Biochemist: The target is serine O-acetyltransferase from Shewanella.

Target sequence: MKIKTIIKIVVFRPLPELIKLNYILICFFEIRFSYFGDFVSRYLRCRLLRKYGVEICKGAVLSKSVIFKHPTGIVIGGGAVIEDDVIIHQGVTFGAKNFDDAGKGEEAKQLIKRGAIIGAGAKVIGNVEIGENSIVSANSVVTRSVPANCIVYGVNKVKKKHSGT

Starting minibinder: SDMEEYVRQLSLDQLFDLFARYYAAYKASGGDGGYAMQAFITMMRQLELAEEEGSPVIRRVRDFFERLAAAD

Predicted complex (target, then binder):
Amino acid sequence: MKIKTIIKIVVFRPLPELIKLNYILICFFEIRFSYFGDFVSRYLRCRLLRKYGVEICKGAVLSKSVIFKHPTGIVIGGGAVIEDDVIIHQGVTFGAKNFDDAGKGEEAKQLIKRGAIIGAGAKVIGNVEIGENSIVSANSVVTRSVPANCIVYGVNKVKKKHSGT
Amino acid sequence: SDMEEYVRQLSLDQLFDLFARYYAAYKASGGDGGYAMQAFITMMRQLELAEEEGSPVIRRVRDFFERLAAAD
């Protein structure tokens, strides 16, 4: 094995194209080759998490034109549908509000429409649609649908603690 | 094994042909998927070595599996 090849193996960088290829391979194998396909698809999900810090749950549907920026710490729940040209930054989560919703076969469904930009650390939780070309600002927590061509901000809200209320 | 050694020497295009043939045979008659799996493992090894953005290996493997999936 050449020294150049050894350097590439040791100095690994998460390439967005490798993440998308890993997802395409998961989708290919999970419904083919019976037991072998199931094994390969589980291996590829583990590889995606271990090498890239990306979890794409079974059931999630991603367009092949989705763009990953700085892709680590990303979780895409099984009810998420991500349309064309959506940009997903690091630390983004698409998921359910609680286990009961997911555990009853009624997973939280997120529809992230074409061209939306999901800022770093944003959490899109529950049944939420993000409209076309909208921007979810970094570290925003989004629990309600957003129209097209909007910007969502995660700003501080201050509320006094109340005992028992 | 002799299968592993044979497959390891194949070019990427030869790996695609090998995978496609044995996948088709597997679908048609439940044949042995071993050559298809070995071809896939060898492709994954080449992908591990070609971790550059825009690598032709990444695009060619992507295109192959997308075409194969669309043919189903």
């Amino acid at each position: 094995m050449k020294i150049k090849t050894i350097i590439k193996i040791v100095v690994f960088r998460p390439l967005p194209e490798l993440i998308k290829l890993n997802y395409i391979l998961i989708c290919f194998f999970e419904i083919r080759f019976s037991y072998f396909g199931d094994f390969v698809s589980r291996y590829l999900r583990c590889r995606l998490l271990r090498k890239y810090g990306v979890e794409i749950c079974k059931g999630a549907v991603l367009s092949k034109s989705v763009i990953f920026k700085h892709p680590t710490g990303i979780v895409i729940g099984g009810g998420a549908v991500i349309e064309d040209d959506v940009i997903i930054h690091q630390g983004v989560t698409f998921g359910a509000k609680n286990f009961d919703d997911a555990g009853k076969g009624e997973e939280a469904k997120q529809l992230i429409k074409r061209g939306a930009i999901i800022g770093a650390g944003a959490k899109v939780i529950g049944n939420v649609e993000i409209g076309e070309n909208s921007i979810v600002s970094a570290n925003s927590v989004v629990t309600r649908s957003v129209p097209a061509n909007c910007i969502v901000y995660g700003v501080n809200k201050v509320k006094k603690k109340h005992s028992g209320t | 094994s002799d299968m592993e050694e044979y497959v390891r020497q194949l070019s990427l295009d030869q790996l695609f042909d090998l995978f496609a043939r044995y996948y088709a045979a597997y679908k048609a008659s439940g044949g042995d998927g071993g050559y298809a799996m070995q071809a896939f493992i060898t492709m994954m090894r080449q992908l591990e070595l070609a971790e550059e953005e825009g690598s032709p290996v990444i695009r060619r493997v992507r295109d192959f599996f997308e075409r194969l999936a669309a043919a189903d």

The structures and binding effects here are computed predictions, so experiments might show something different.

The first substitution is E52M. The binder's Glu52, in helix 3, lies against the target's Lys8 and forms a salt bridge with it. How would methionine change engagement?

Structural biologist: Predicted engagement is essentially unchanged, so the starting design remains the parent. Met52 still rests on Lys8, and binder Glu66 gains a salt bridge to target Lys64. A long side chain may be enough here, even without the charge.

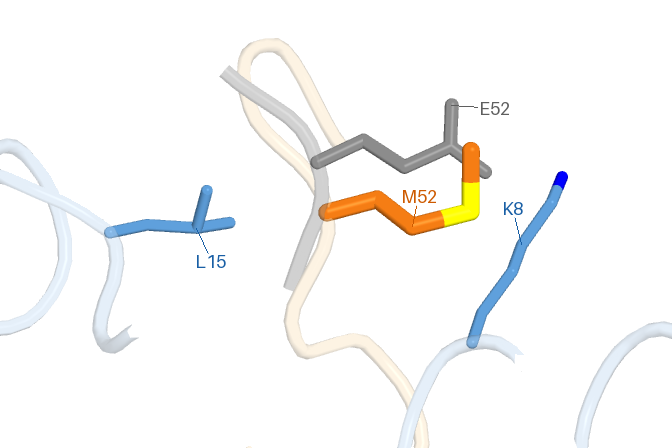
E52M beside target Lys8 and Leu15, with the old side chain in gray, the new one in orange and target residues in blue. In every panel, a dashed line is a polar contact in that particular model; the text goes by what most predictions agree on, which may be fewer bonds.

Biochemist: Binder Leu47, also in helix 3, contacts target Leu21. Does L47A improve complementarity?

Structural biologist: No, modelled binding is about the same, and the parent stays. Ala47 only grazes target Leu18 and Leu21, while binder Phe19 and Tyr23 rearrange their contacts, both reaching target Phe36. Leucine's full bulk seems dispensable in this parent.

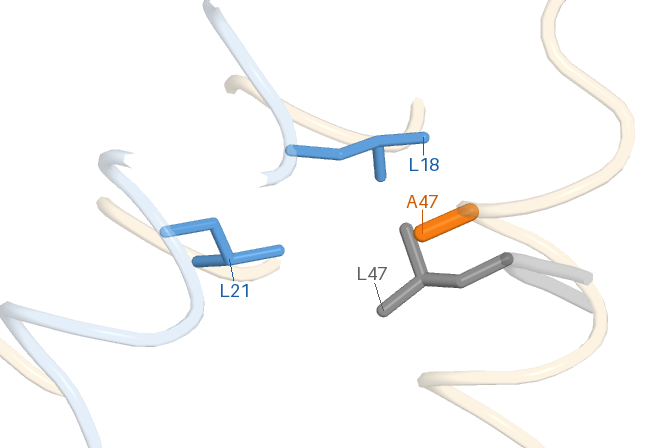
L47A with target Leu18 and Leu21.

Biochemist: In helix 4, binder Arg62 leans on target Ile24. Gain, loss or no change from R62I?

Structural biologist: A large predicted loss. The mutant cannot be placed on the target with confidence, so there are no new contacts to interpret. Isoleucine might seem a natural partner for Ile24, but it is shorter than arginine and uncharged, and either difference could matter.

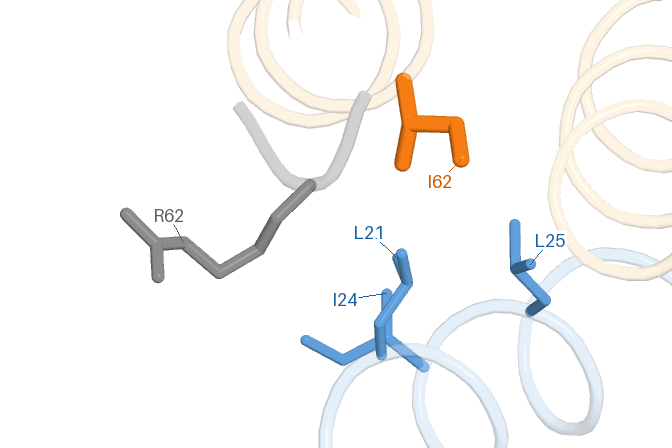
R62I laid onto the parent's pose, with target Leu21, Ile24 and Leu25.

Biochemist: Gly54, in a binder loop, hydrogen-bonds through its backbone to target Glu17. Would the G54K mutant bind less well than the parent?

Structural biologist: Yes, far less well in the prediction. The binder adopts a different pose, with Lys54 just brushing target Phe33. Glycine allows backbone angles that other residues find costly, and the loop may need them to meet Glu17.

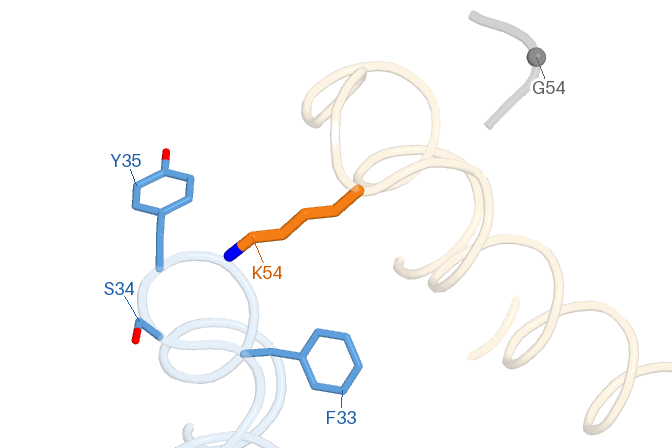
G54K with target Phe33, Ser34 and Tyr35, the parent laid onto the mutant's pose.

Biochemist: Binder Tyr22, in helix 2, has no consistent contact with the target. Does Y22D improve binding, or is it a liability?

Structural biologist: It improves predicted binding, and this mutant becomes the parent. Asp22 makes no consistent contact either, so the contacts don't explain the gain.

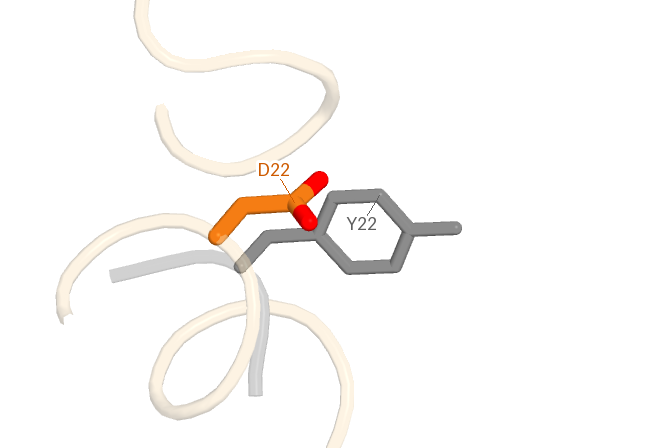
Y22D, with no target residue near enough to draw.

Biochemist: The binder's C-terminal Asp72 forms a salt bridge with target Arg32. Give me a call on D72S: keep, cut, or indifferent?

Structural biologist: Cut; computed binding worsens. Ser72 has no stable hold on the target. A neutral hydroxyl probably cannot replace the carboxylate's attraction to arginine, which may help secure this end of the binder.

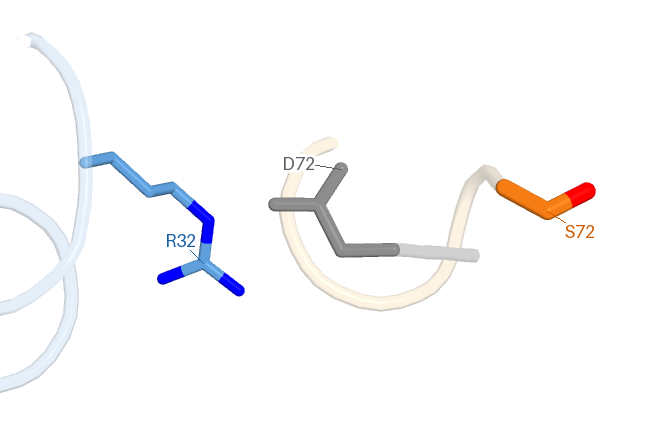
D72S with target Arg32.

Biochemist: Back to binder Gly54 and its backbone hydrogen bond to target Glu17. How would G54R change engagement?

Structural biologist: It greatly weakens predicted engagement. The binder again sits differently, and Arg54 finds no lasting partner. Neither lysine nor arginine pairs with Glu17, which fits a need for glycine's flexibility, though both are long and positive, so size or charge could also be responsible.

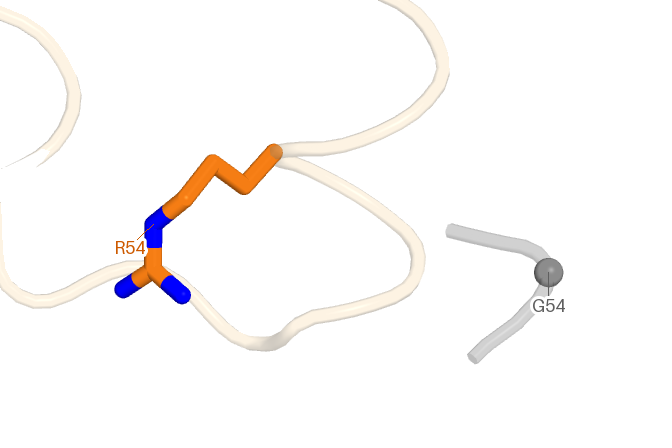
G54R, the parent laid onto the mutant's pose, with no target residue near enough to draw.

Biochemist: Binder Tyr23, in helix 2, sits against target Phe28, Arg32 and Phe33, and hydrogen-bonds to that arginine. Does Y23F improve complementarity?

Structural biologist: No, modelled binding worsens sharply. Phe23 touches target Phe28, Phe29, Arg32 and Phe36, but the hydrogen bond is gone. Target Phe33 also loses contact with this ring and with binder Phe19, Tyr26 and Ala36. The hydroxyl may help keep the aromatic cluster aligned in this parent, although L47A loses the same bond without apparent cost.

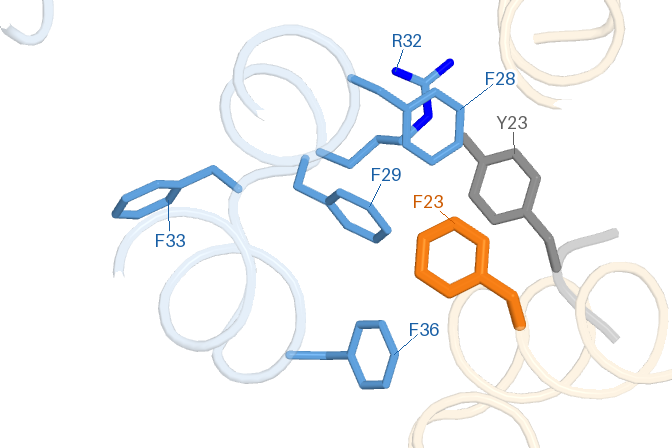
Y23F among target Phe28, Phe29, Arg32, Phe33 and Phe36.

Biochemist: Binder Ile58, early in helix 4, touches target Glu17 and Leu18. Gain, loss or no change from I58L?

Structural biologist: A predicted gain, making Y22D+I58L the parent. Leu58 keeps both neighbours and adds target Leu21. The pose shifts: binder Tyr26 hydrogen-bonds to the backbone of target Ser34, and binder Ala36 and Ala39 reach target Phe36 and Phe33, respectively. Some contacts go, including binder Tyr23's hydrogen bond to target Arg32. The benefit may come from this overall reseating as much as from local packing.

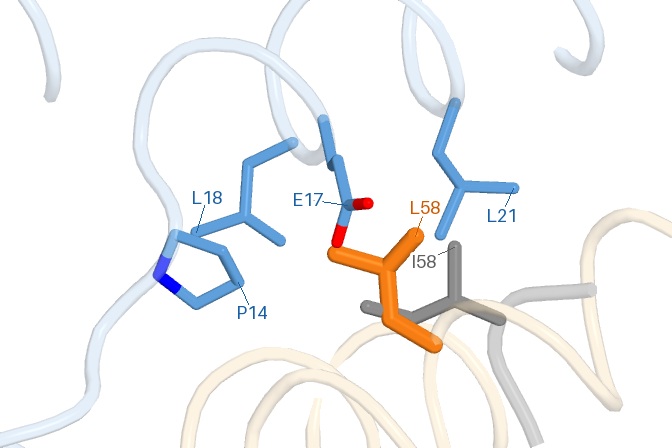
I58L with target Pro14, Glu17, Leu18 and Leu21.

Biochemist: Binder Ala69, in helix 4, rests on target Phe28, and its backbone hydrogen-bonds to target Arg32. Would A69E bind less well than the parent?

Structural biologist: Yes, it is expected to bind much less well. Glu69 only skims those two residues, forming no salt bridge. The binder shifts, and its Ala36 and Phe40 lose target Phe36. A larger, charged side chain probably fits poorly where a methyl group meets an aromatic ring.

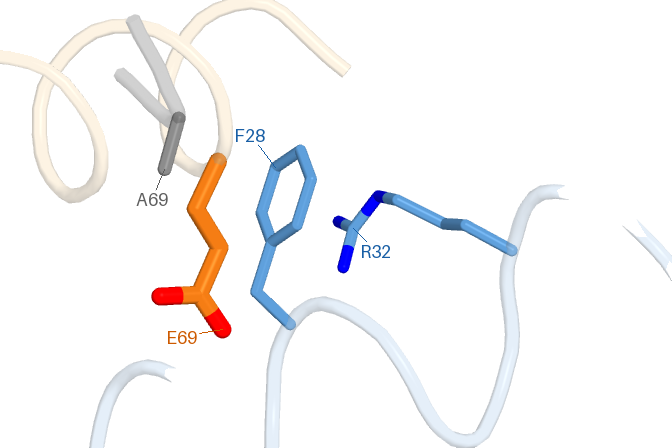
A69E with target Phe28 and Arg32.

Biochemist: In this parent, binder Met43 in helix 3 nestles among target Leu25, Phe29 and Leu44. Does M43I improve binding, or is it a liability?

Structural biologist: It's a serious liability in the prediction. Ile43 makes no persistent contact, and the pose shifts so that binder Phe40 and Met44 take over those partners. Methionine's long, flexible chain seems to reach a hydrophobic patch that the shorter, branched isoleucine cannot.

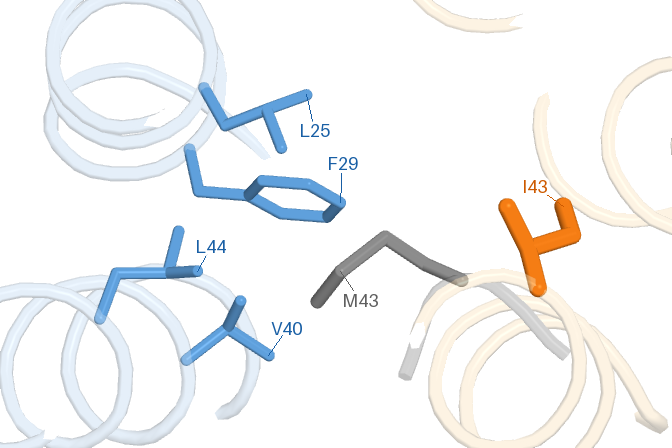
M43I with target Leu25, Phe29, Val40 and Leu44.

Biochemist: Binder Leu47 now lies against target Leu21 and Leu25. Your call on L47D: keep, cut, or indifferent?

Structural biologist: Cut; predicted binding falls steeply. In a different pose, Asp47 forms salt bridges with target Arg47 and Lys51 and a hydrogen bond with target Tyr43. Since alanine is tolerated in the starting design, the likelier problem is the cost of burying a charge against leucines, more than the lost bulk.

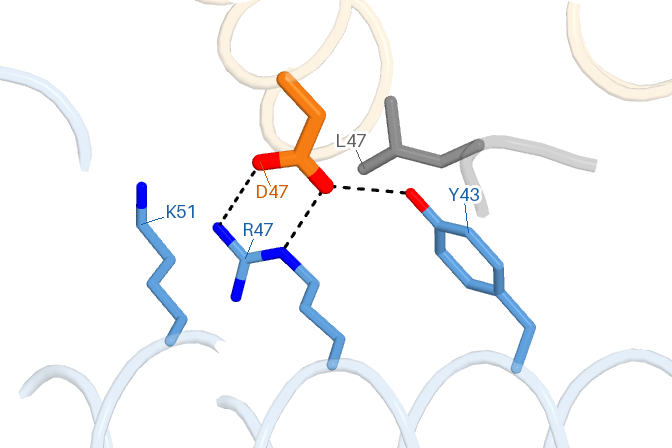
L47D with target Tyr43, Arg47 and Lys51, the parent laid onto the mutant's pose.

Biochemist: Binder Glu52 now rests against target Thr5. How would E52A change engagement?

Structural biologist: It weakens modelled engagement substantially. Ala52 scarcely reaches target Ile9, and the binder shifts, losing some packing on target Phe33 and Phe36. Given that methionine is tolerated, length may matter more than charge, though the two substitutions are made in different parents.

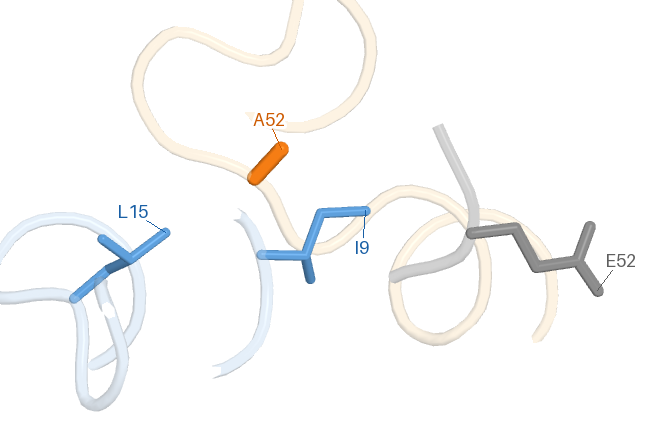
E52A with target Ile9 and Leu15, the parent laid onto the mutant's pose.

Biochemist: Binder Glu66, in helix 4, contacts target Ile24. Does E66D improve complementarity?

Structural biologist: No, computed binding hardly changes, and the parent keeps glutamate. Asp66 trades the Ile24 contact for a salt bridge with target Lys64, plausibly an even exchange.

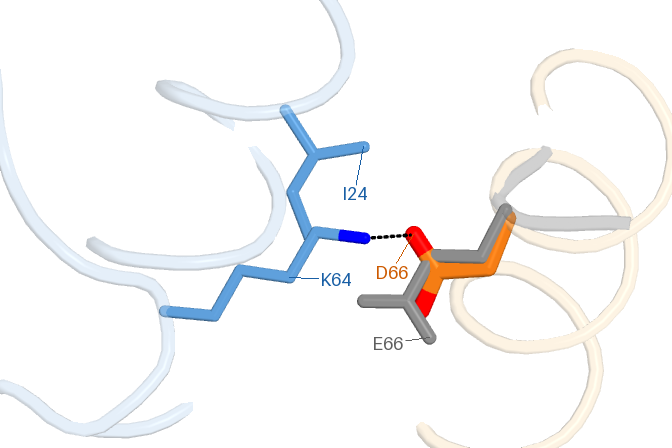
E66D with target Ile24 and Lys64.

Biochemist: Next door, binder Phe65 presses against target Leu25 and Phe28. Gain, loss or no change from F65Y?

Structural biologist: No real change is predicted, so phenylalanine stays. Tyr65 holds the same partners, and binder Glu51 adds packing against target Lys51. The ring probably does the work, with room to spare for a hydroxyl.

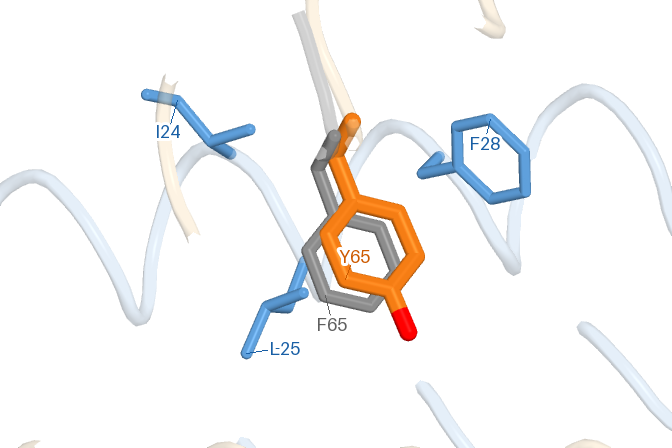
F65Y with target Ile24, Leu25 and Phe28.

Biochemist: Binder Leu68, a turn further along helix 4, also touches target Phe28. Would L68A bind less well than the parent?

Structural biologist: Yes, far less well by prediction, and no reliable bound arrangement emerges. Trimming leucine may uncover Phe28 or loosen the binder's own packing, but without a pose those remain guesses.

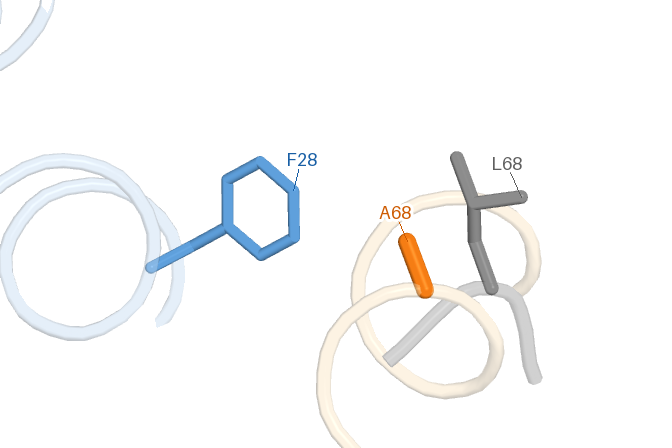
L68A with target Phe28.

Biochemist: Binder Ala39, in helix 3, meets target Phe33. Does A39S improve binding, or is it a liability?

Structural biologist: It's a major predicted liability. Ser39 has no settled contact, and as the pose shifts, binder Tyr26 loses its bond to target Ser34 and binder Met43 leaves target Leu25. Serine is more polar and less favorable in a helix, and either property might unsettle this close fit.

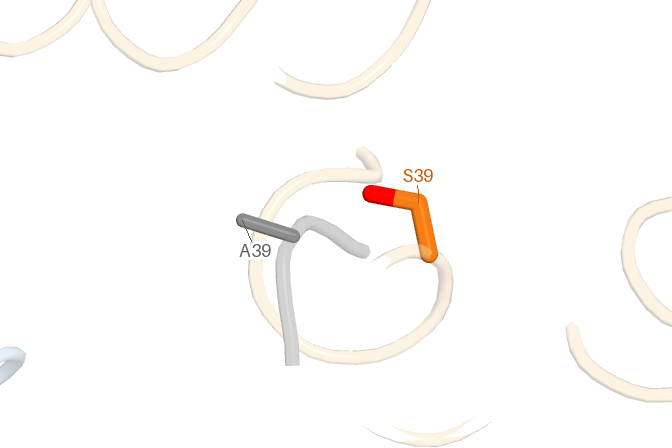
A39S, the parent laid onto the mutant's pose, with no target residue near enough to draw.

Biochemist: Binder Leu58 contacts target Glu17, Leu18 and Leu21. Give me a call on L58T: keep, cut, or indifferent?

Structural biologist: Indifferent; predicted binding is flat, and leucine stays. Thr58 touches the same residues. Threonine branches at the beta carbon just as isoleucine does, so removing that branch is unlikely to explain leucine's advantage over isoleucine. Contact with Leu21, which leucine and threonine share, fits better.

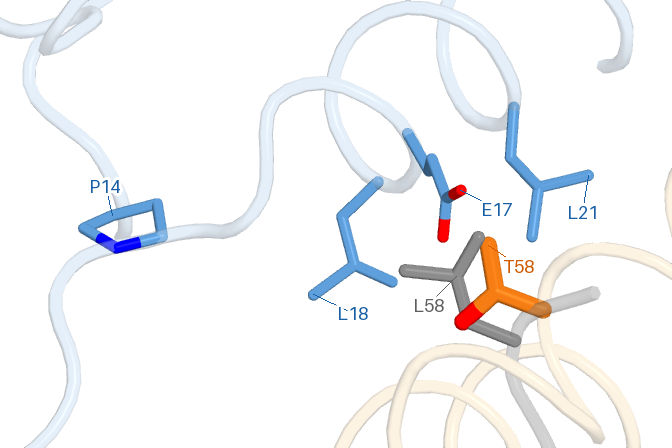
L58T with target Pro14, Glu17, Leu18 and Leu21.

Biochemist: Which design comes out best overall?

Structural biologist: Y22D+I58L. It is predicted to bind far better than the starting design, and its interface is modelled with confidence.

Final sequence: SDMEEYVRQLSLDQLFDLFARDYAAYKASGGDGGYAMQAFITMMRQLELAEEEGSPVLRRVRDFFERLAAAD

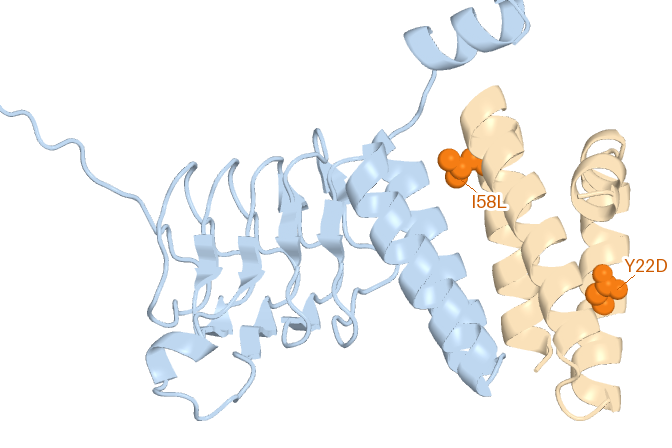
The whole final complex, with the target in pale blue, the binder in pale orange and the Y22D+I58L side chains as orange spheres.

Biochemist: So what does this target want from a binder?

Structural biologist: The predictions favor close, largely nonpolar coverage of its hydrophobic helical surface. The binder's aromatic Phe19, Tyr23, Tyr26 and Phe40 cover the target's Phe28, Phe29, Phe33 and Phe36, with tyrosine preferred over phenylalanine at binder position 23. Binder Met43 supplies flexible reach toward target Leu25 and Leu44. Target Phe28 is best served by an aromatic ring at binder position 65, leucine at 68 and alanine at 69, while alanine at 39 suits target Phe33. At binder position 58, either leucine or threonine reaches target Leu21.

Around that core, the predictions favor a binder with glycine at 54, a long side chain at 52, arginine at 62 and aspartate at 72 to pair with target Arg32. Aspartate at 22 helps too, for reasons the contacts don't reveal, and position 66 accepts either acidic residue.

They disfavor acidic side chains at binder positions 47 and 69, serine at 39, long basic residues at 54, and shorter replacements at 43, 52, 62 or 68. An opposite charge nearby on the target is not reason enough to add a charged residue, and even a conservative substitution can move the whole binder.